Shaping a minibinder for an RNA 2',3'-cyclic phosphodiesterase

A histidine, with a threonine beside it and arginines nearby, marks the site on our target, the RNA 2',3'-cyclic phosphodiesterase of Pseudodesulfovibrio sp. Facing it is a helical minibinder of 69 residues. Every structure and every effect on binding described here comes from computation, not experiment.

The target: MPRLFVGIPVPGECRDVLDEMARALAMGAGGALRKTRPENFHLTLQSLGDTPYDRVQAVAEALASVEFNTFRLRPGPVGCLPDCRCPRVLYVGAEEGEAACVDLANKVRDAMDAFGYERGRRFLPHLTLGRIKKPGEMDWAGLVAGCIKRSSAFAVDRLVLWQSELPPDGPIYSRLREYPAAGVLLR

The starting binder: NPFKYLYENGILDEDEIILSLADFAEEKGKEAITKKVVAEFSSILDVDEEKAKQIEELAKEIASYSEKN

The two are predicted to dock like this:
């Protein structure tokens, strides 16, 4: 069964800035951080998990009915999840566009209700920069506070249905289908 | 239990949970992924017991990729 999720892709210019931030954090973490690869930066709107093969096309078609307008999203600042005392993830939030992300996630969840996928209690719009291997006694609060670089905002003009594979060398995400915002033509 | 704190600050997506559990198991050993730890994640994610078991099994499998012989 393929593992699926729906999310917002990060365009090349913003991807490069996020990768610069993630590399700086990884360097400061002294090997304690598993950095996210730049091609893997994304904002998840809905996890679908293991999906029966014969359901994939119906899921993909239901997502085509999701209507949304292009909006601006500015990633930042860097934070820790769950907190900087014993973090598992370093991330950037949606400094601009958070409410639009929440609205879009709700539309995606409503489209996915027919398939019985799990609904989370909360939705925190975020993009993971890396995962903590060994939290130890590192000053994570100081590390993230020292990361002052900020990404510019980008236009959220599409959704992506991704397939996820979790092999030994880290996540591999494959785009199964892209869905335009209203009035947008995707190539 | 460091995963208890995930509940207070937001919800990680399913892949983030699986990978973070695998990282935890790499650090502490696969036996540290107890049914209680996975159940706490399930409560945060609002998933049933079957999904929680799938998450546990996959996290342990991923953690085994790094296990030294």
């Amino acid at each position: 069964m393929p593992r699926l999720f729906v999310g917002i892709p990060v365009p090349g210019e913003c991807r490069d800035v996020l990768d610069e931030m993630a590399r700086a954090l990884a360097m400061g973490a002294g090997g304690a951080l598993r950095k996210t690869r730049p091609e893997n930066f994304h904002l998840t709107l809905q996890s679908l998990g293991d999906t029966p093969y014969d359901r994939v096309q119906a899921v993909a078609e239901a997502l085509a009915s999701v209507e949304f307008n292009t909006f601006r999203l500015r990633p930042g600042p860097v934070g820790c999840l769950p907190d900087c005392r014993c973090p598992r993830v370093l991330y950037v939030g949606a400094e601009e566009g958070e409410a639009a992300c929440v609205d879009l996630a709700n539309k995606v969840r409503d489209a996915m209700d027919a398939f019985g996928y799990e609904r989370g209690r909360r939705f925190l719009p975020h993009l993971t920069l890396g995962r903590i291997k060994k939290p130890g006694e590192m000053d994570w609060a100081g590390l993230v506070a020292g990361c002052i670089k900020r990404s510019s905002a980008f236009a959220v003009d599409r959704l992506v249905l991704w397939q996820s594979e979790l092999p030994p060398d880290g996540p591999i995400y494959s785009r199964l289908r892209e869905y335009p915002a209203a009035g947008v033509l995707l190539r | 239990n460091p995963f208890k704190y995930l509940y207070e600050n937001g919800i990680l997506d399913e892949d983030e949970i699986i990978l973070s559990l695998a990282d935890f198991a790499e650090e502490k050993g696969k036996e540290a992924i107890t049914k209680k730890v996975v159940a706490e994640f399930s409560s945060i994610l609002d998933v049933d017991e079957e999904k929680a078991k799938q998450i546990e099994e996959l996290a342990k499998e991923i953690a085994s990729y790094s296990e030294k012989n």

That histidine is the target's His126, and the binder's Glu16 hydrogen-bonds to both it and Thr128. Along the same helix, the binder's Glu14 and Asp15 form salt bridges with the target's Arg3, while the binder's Asp23 pairs with the target's Arg34 and Arg131. Each trial makes substitutions in the template, the best design so far, and is compared with it.

1. Is G10Q/E26K/L58K a predicted gain, loss or wash? A wash. The binder's Gln10 adds hydrogen bonds to the backbone of the target's Gly120 and Arg121, but Lys26 replaces a salt bridge to the target's Arg34 with a like-charge pairing. Position 58 moves from the target's Arg3 to Leu166. Gains and losses may cancel, and the template stays.

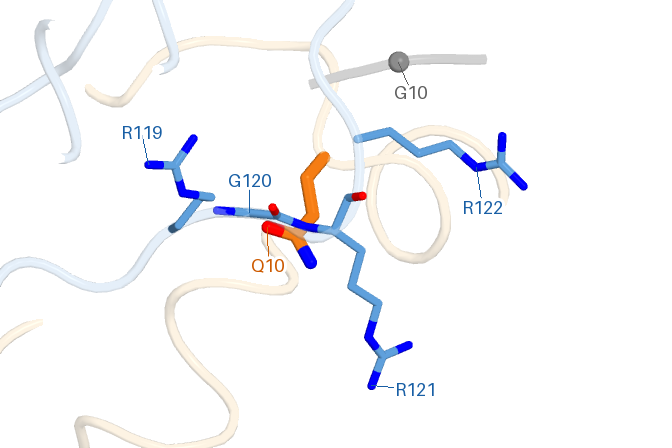
G10Q near the target's Gly120 and Arg121, with the old binder laid onto the new pose, the old side chain gray, the new one orange and target residues blue. Only one of the repeated predictions is pictured each time, with dashes for its possible hydrogen bonds; some don't hold up in repeat predictions, and the text doesn't count them.

2. Would I11L/S43D be expected to raise or lower binding? Lower it, most likely. Loop position 11 trades the target's Arg122 for Leu124, and position 43 has no lasting contact before or after. The binder's Leu12 and Glu16 also lose their packing against the target's Leu81 and His126, respectively. Neither substitution is carried forward.

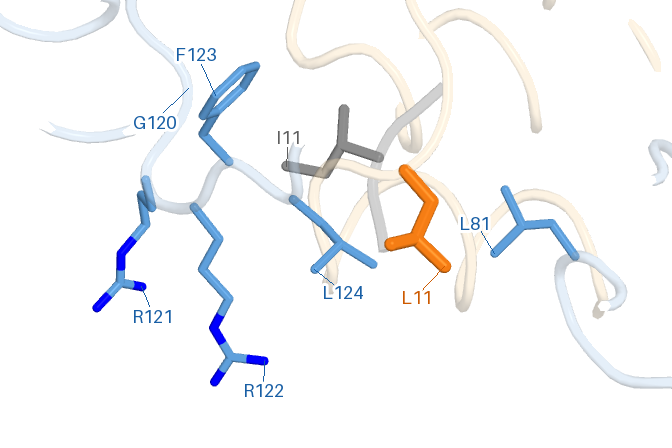
I11L beside the target's Leu81, Arg122 and Leu124.

3. How should Y5H/L45K affect binding? It is likely much impaired. The binder adopts a different pose. Its first-helix Tyr5 had brushed the target's Pro82, whereas His5 lies against Glu118, and Lys45 loses the leucine's faint contact with the target's Arg119 and Gly120. Such light contacts do not explain so large a drop.

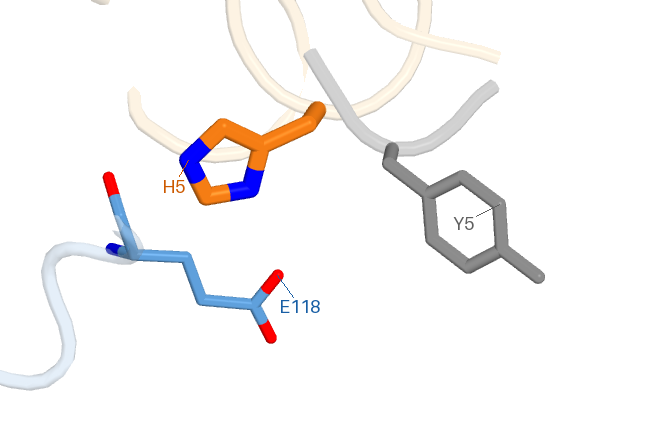
Y5H and the target's Glu118, with the old binder laid onto the new pose.

4. Does L19E/D46G come out as a gain, loss or wash? A predicted loss. In the second helix, Glu19 keeps the leucine's contacts with the target's Arg131, Leu166 and Pro171, and adds a salt bridge to Arg131. Burying a charge against leucine and proline may cost more than the bridge repays, though Gly46 could also loosen its loop.

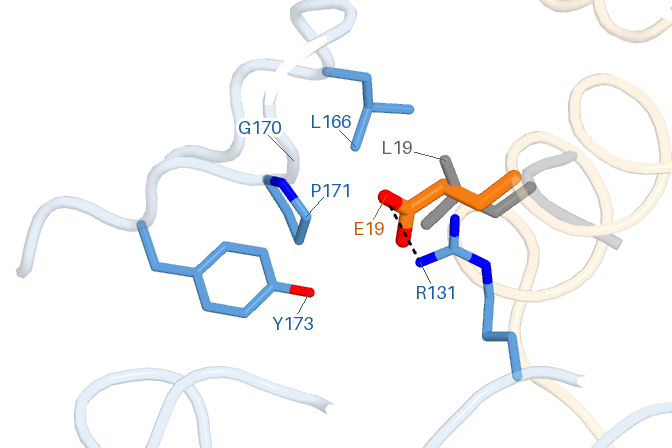
L19E among the target's Arg131, Leu166 and Pro171.

5. Should D13Y/E26M/E27L raise or lower binding? Lower it sharply, by prediction. Tyr13 still touches the target's Thr44 but lacks the aspartate's hydrogen bond, and the binder's Glu14 loses its backbone bond to the target's Ser47. Met26 gives up the salt bridge to the target's Arg34, while Leu27 reaches Pro135. Nonpolar contact seems a poor exchange for these polar ones.

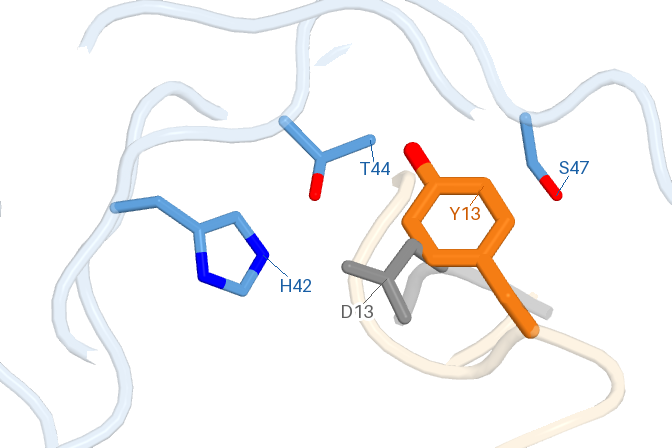
D13Y near the target's His42, Thr44 and Ser47.

6. What is the expected outcome of L6W/D13H/D23E? Binding is likely impaired. Trp6 only grazes the target's Pro82, where leucine sat snugly. His13 touches the target's Phe5 and Thr44 without the old hydrogen bond, and Glu23 preserves the salt bridges to Arg34 and Arg131. The first two substitutions are the likelier culprits, though neither is tested alone.

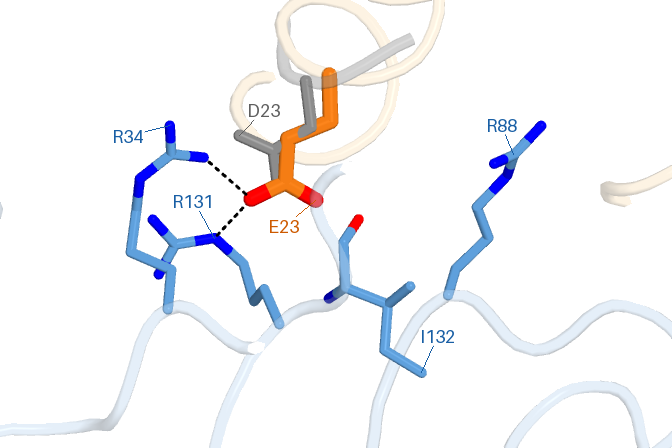
D23E with the target's Arg34, Arg88 and Arg131.

7. Gain, loss or wash for S20V/I44A/Y65F? The prediction is a wash. Val20 settles against the target's Arg88, which serine hardly reached. Ala44 loses a glancing contact with the target's Arg121, and Phe65, near the binder's end, keeps the target's Pro168 but lets go of Pro167. These small changes may offset one another, and the template stays.

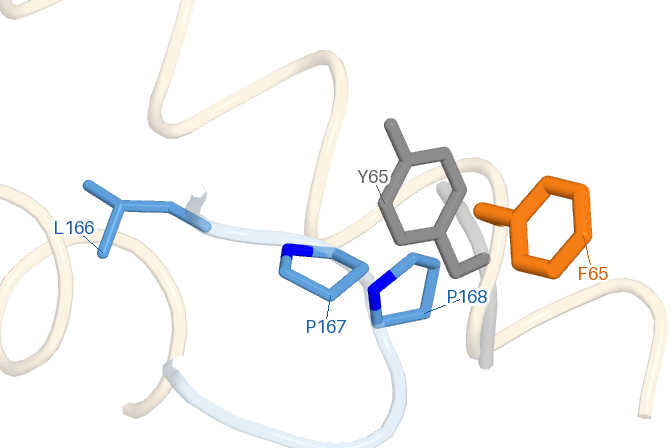
Y65F beside the target's Leu166, Pro167 and Pro168.

8. Would E8K/S20Q/S43D be expected to strengthen or weaken binding? Weaken it greatly. The binder can no longer be placed with confidence, so there are no new contacts to read. In the template, Glu8 skims the target's Arg122 and Ser20 sits close to its Arg88, Val89 and Arg131. An added positive charge or a longer side chain might be unwelcome at those spots.

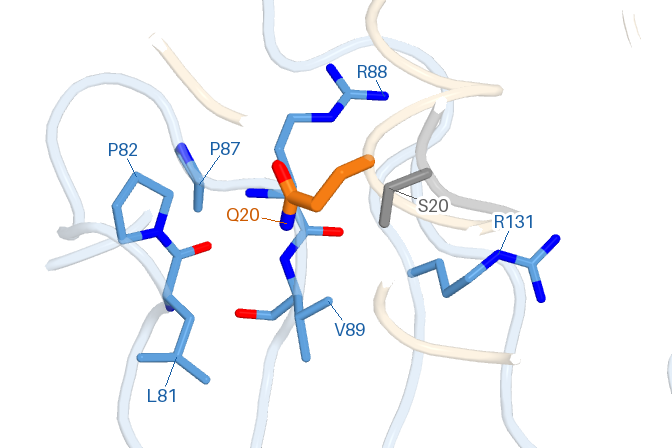
S20Q near the target's Arg88, Val89 and Arg131, with the variant laid onto the earlier design's pose.

9. How is S43D/Y65F predicted to compare with the template? Binding is likely impaired. Asp43, like the serine, stays off the target, and Phe65 again holds only the target's Pro168. Elsewhere, the binder's Glu16 loses its packing against the target's His126, while other contacts appear. Asp43 may act indirectly through its loop, but the contacts give no clear cause.

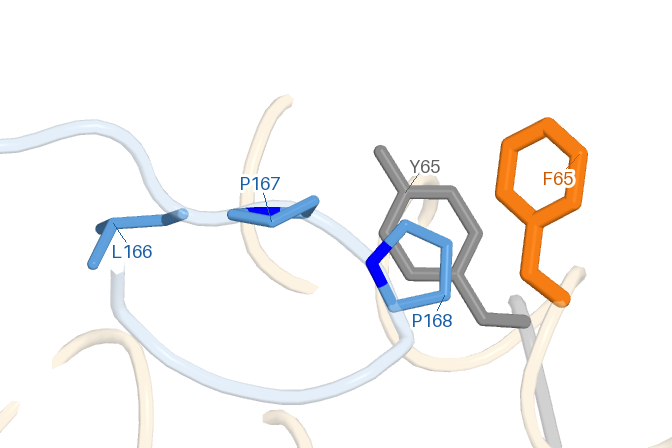
Y65F next to the target's Pro167 and Pro168.

10. Is S20Q/Y65F a gain, loss or wash? A large predicted loss. Again no reliable pose emerges. Phe65 left the binder in place in trials 7 and 9, so suspicion falls on Gln20, shared with trial 8. The space by the target's Arg88 and Val89 may admit serine or valine but not a long polar side chain.

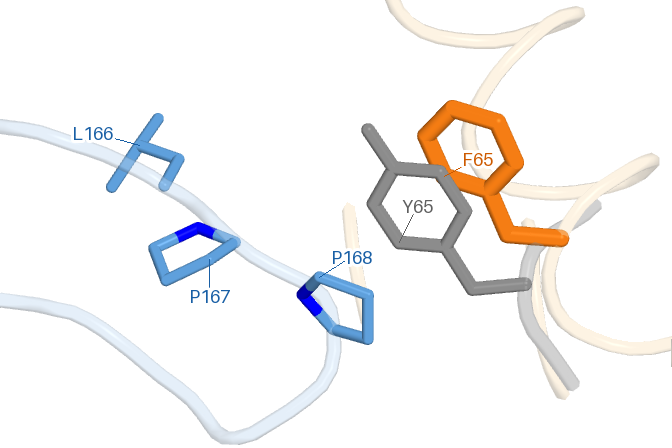
Y65F by the target's Pro167 and Pro168, with the variant laid onto the earlier design's pose.

11. Would Y7W/S20V/A32E be expected to raise or lower binding? Raise it, most likely. Trp7 rests against the target's Arg121, where tyrosine merely brushed Arg122. Val20 meets the target's Arg88, as does the binder's Phe24, while position 32 stays clear. An arginine's aliphatic stem and flat tip make good partners for nonpolar and aromatic groups. No substitution can claim sole credit, and all three enter the template.

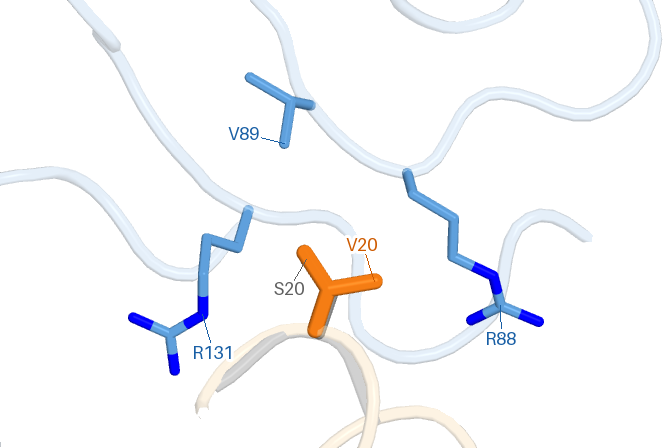
S20V with the target's Arg88, Val89 and Arg131.

12. What should V47T/K53E do to binding? Likely improve it. Thr47 lies against the target's Glu118, which valine scarcely reached, and the binder's Asp48 gains a backbone hydrogen bond to that glutamate despite their like charges. Position 53 makes no steady contact either way. A more polar loop may settle better here, or the added negative charge may suit an arginine-rich site. Both substitutions join the template.

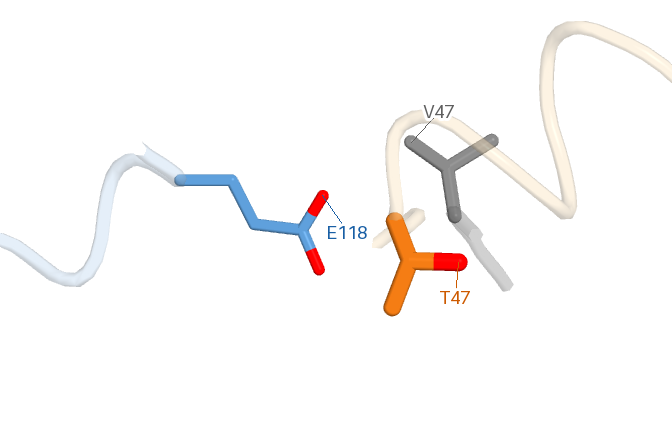
V47T beside the target's Glu118.

13. Does S43D/E61F give a gain, loss or wash? A heavy loss is predicted. Phe61 gains contact with the target's Leu166, while Asp43 loses serine's slight touch on the target's Asp50. The binder's Gly10 and Asp48 also lose their backbone hydrogen bonds to the target's Leu124 and Glu118, and Thr47 leaves Glu118. These losses may outweigh the new hydrophobic contact.

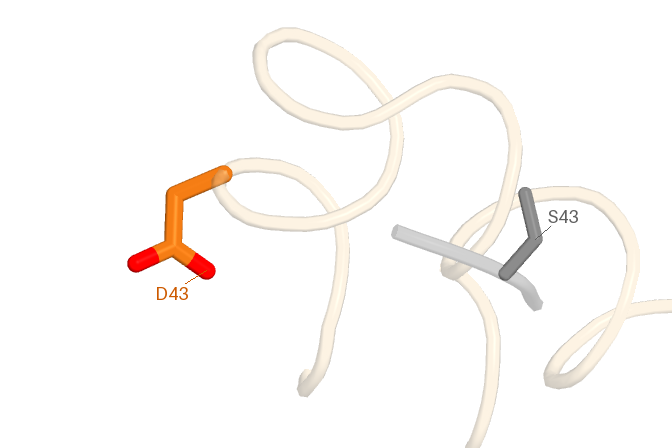
S43D, with the old binder laid onto the new pose and no target residue close enough to draw.

14. Should E31T/S43D/D46P move binding up or down? Down, most likely. None of the new side chains holds a steady contact, and the binder's Asp48 no longer nestles against the target's Glu118. Proline might distort the loop just before it, or Asp43 might be repelled by the target's Asp50, but both are inferences.

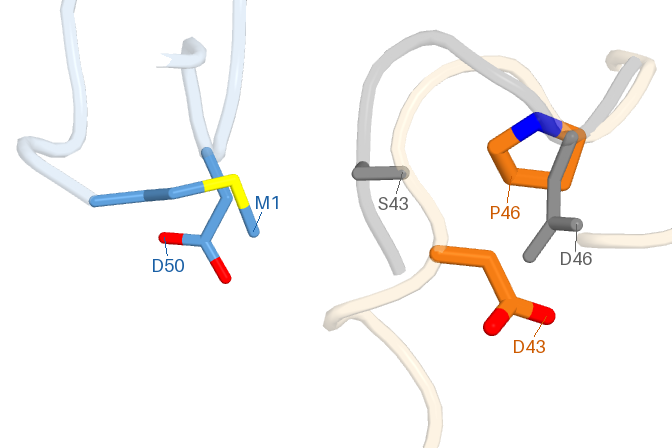
S43D and D46P, with the target's Met1 and Asp50.

15. What is the expected result of E31T/S43D/Y65F? Binding is likely much impaired. Positions 31 and 65 have no lasting contact before or after, and Asp43 again drifts from the target's Asp50. The binder's Thr47 loses the target's Glu118, which hints at a disturbed loop but hardly accounts for the size of the drop.

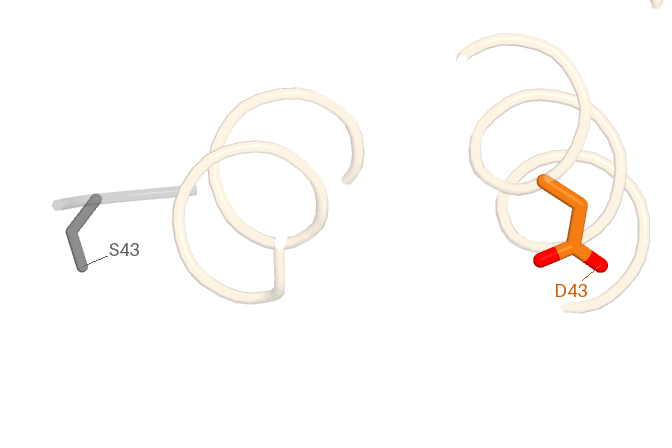
S43D, with the old binder laid onto the new pose and no target residue within drawing range.

16. Gain, loss or wash for I11L/S43D on the current template? A predicted wash. Leu11 keeps isoleucine's contact with the target's Leu81 and adds Leu124, while Asp43 skims the target's Asp50 as serine did. The same pair fared worse in trial 2, so its effect seems to depend on the surrounding design. The template stays.

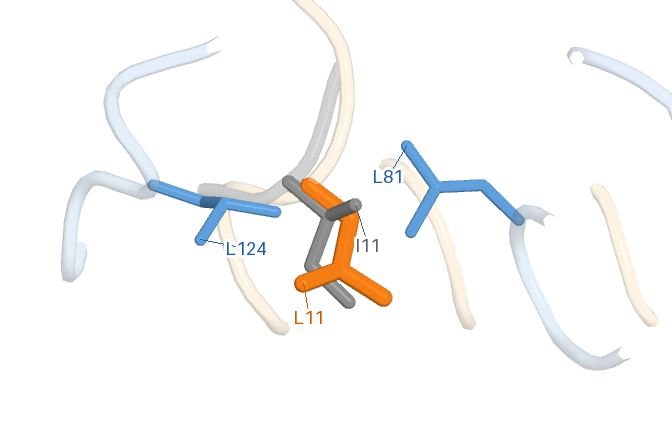
I11L with the target's Leu81 and Leu124.

17. Would E14L/L19W/V20E be expected to raise or lower binding? Lower it steeply, most likely. Leu14 forfeits the salt bridge to the target's Arg3 and the backbone bond to Ser47. Trp19 keeps leucine's partners and adds the target's Gly170. Glu20 gains a salt bridge to the target's Arg131, but it and the binder's Phe24 no longer lie against Arg88. The new contacts apparently fail to repay the lost ones.

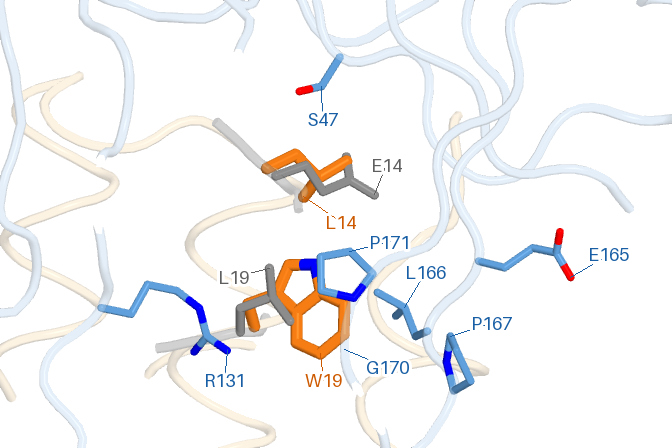
L19W and E14L, with the target's Ser47, Arg131, Leu166 and Pro171.

The best design comes from trial 12 and carries Y7W/S20V/A32E/V47T/K53E. It is predicted to bind far better than the start, with a confidently modelled interface.

The final binder: NPFKYLWENGILDEDEIILVLADFAEEKGKEEITKKVVAEFSSILDTDEEKAEQIEELAKEIASYSEKN

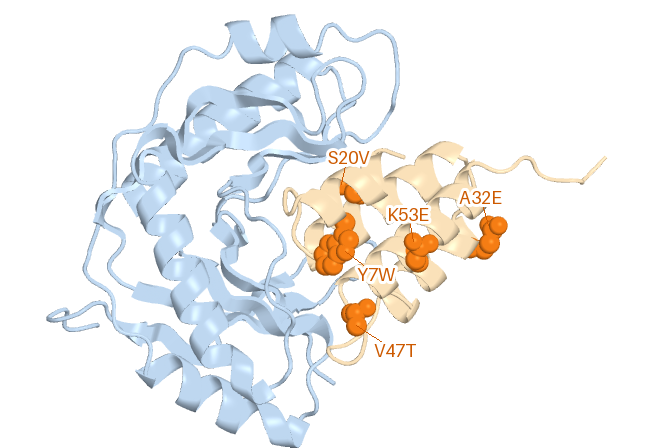
The whole final complex, with the target pale blue, the binder pale orange and side chains that differ from the start as orange spheres.

So what does this target want? The predictions favor an acidic core on the binder: Asp13 for the target's Thr44, Glu14 and Asp15 for its Arg3, Glu16 for its His126 and Thr128, and Asp23 and Glu26 for its Arg34 and Arg131. Asp15 and Glu16 are never varied, so their case rests on contacts alone.

Around that core, they favor nonpolar side chains of the right size: Leu6 on the target's Pro82, Trp7 on its Arg121, Leu19 among its Arg131, Leu166 and Pro171, and a compact Val20 with Phe24 on its Arg88. At the edge, the binder's Ile44 meets the target's Pro52, Arg55 and Tyr117, while a small polar Thr47 and the backbone of Asp48 hold its Glu118.

The predictions lean against rings at binder position 13, removing the acid at 14, glutamate or tryptophan at 19, and long polar residues at 20. Aspartate at 43 never appears in an improved design. All of these are tried alongside other substitutions, so treat them as cautions, and check what a new contact displaces before counting on it.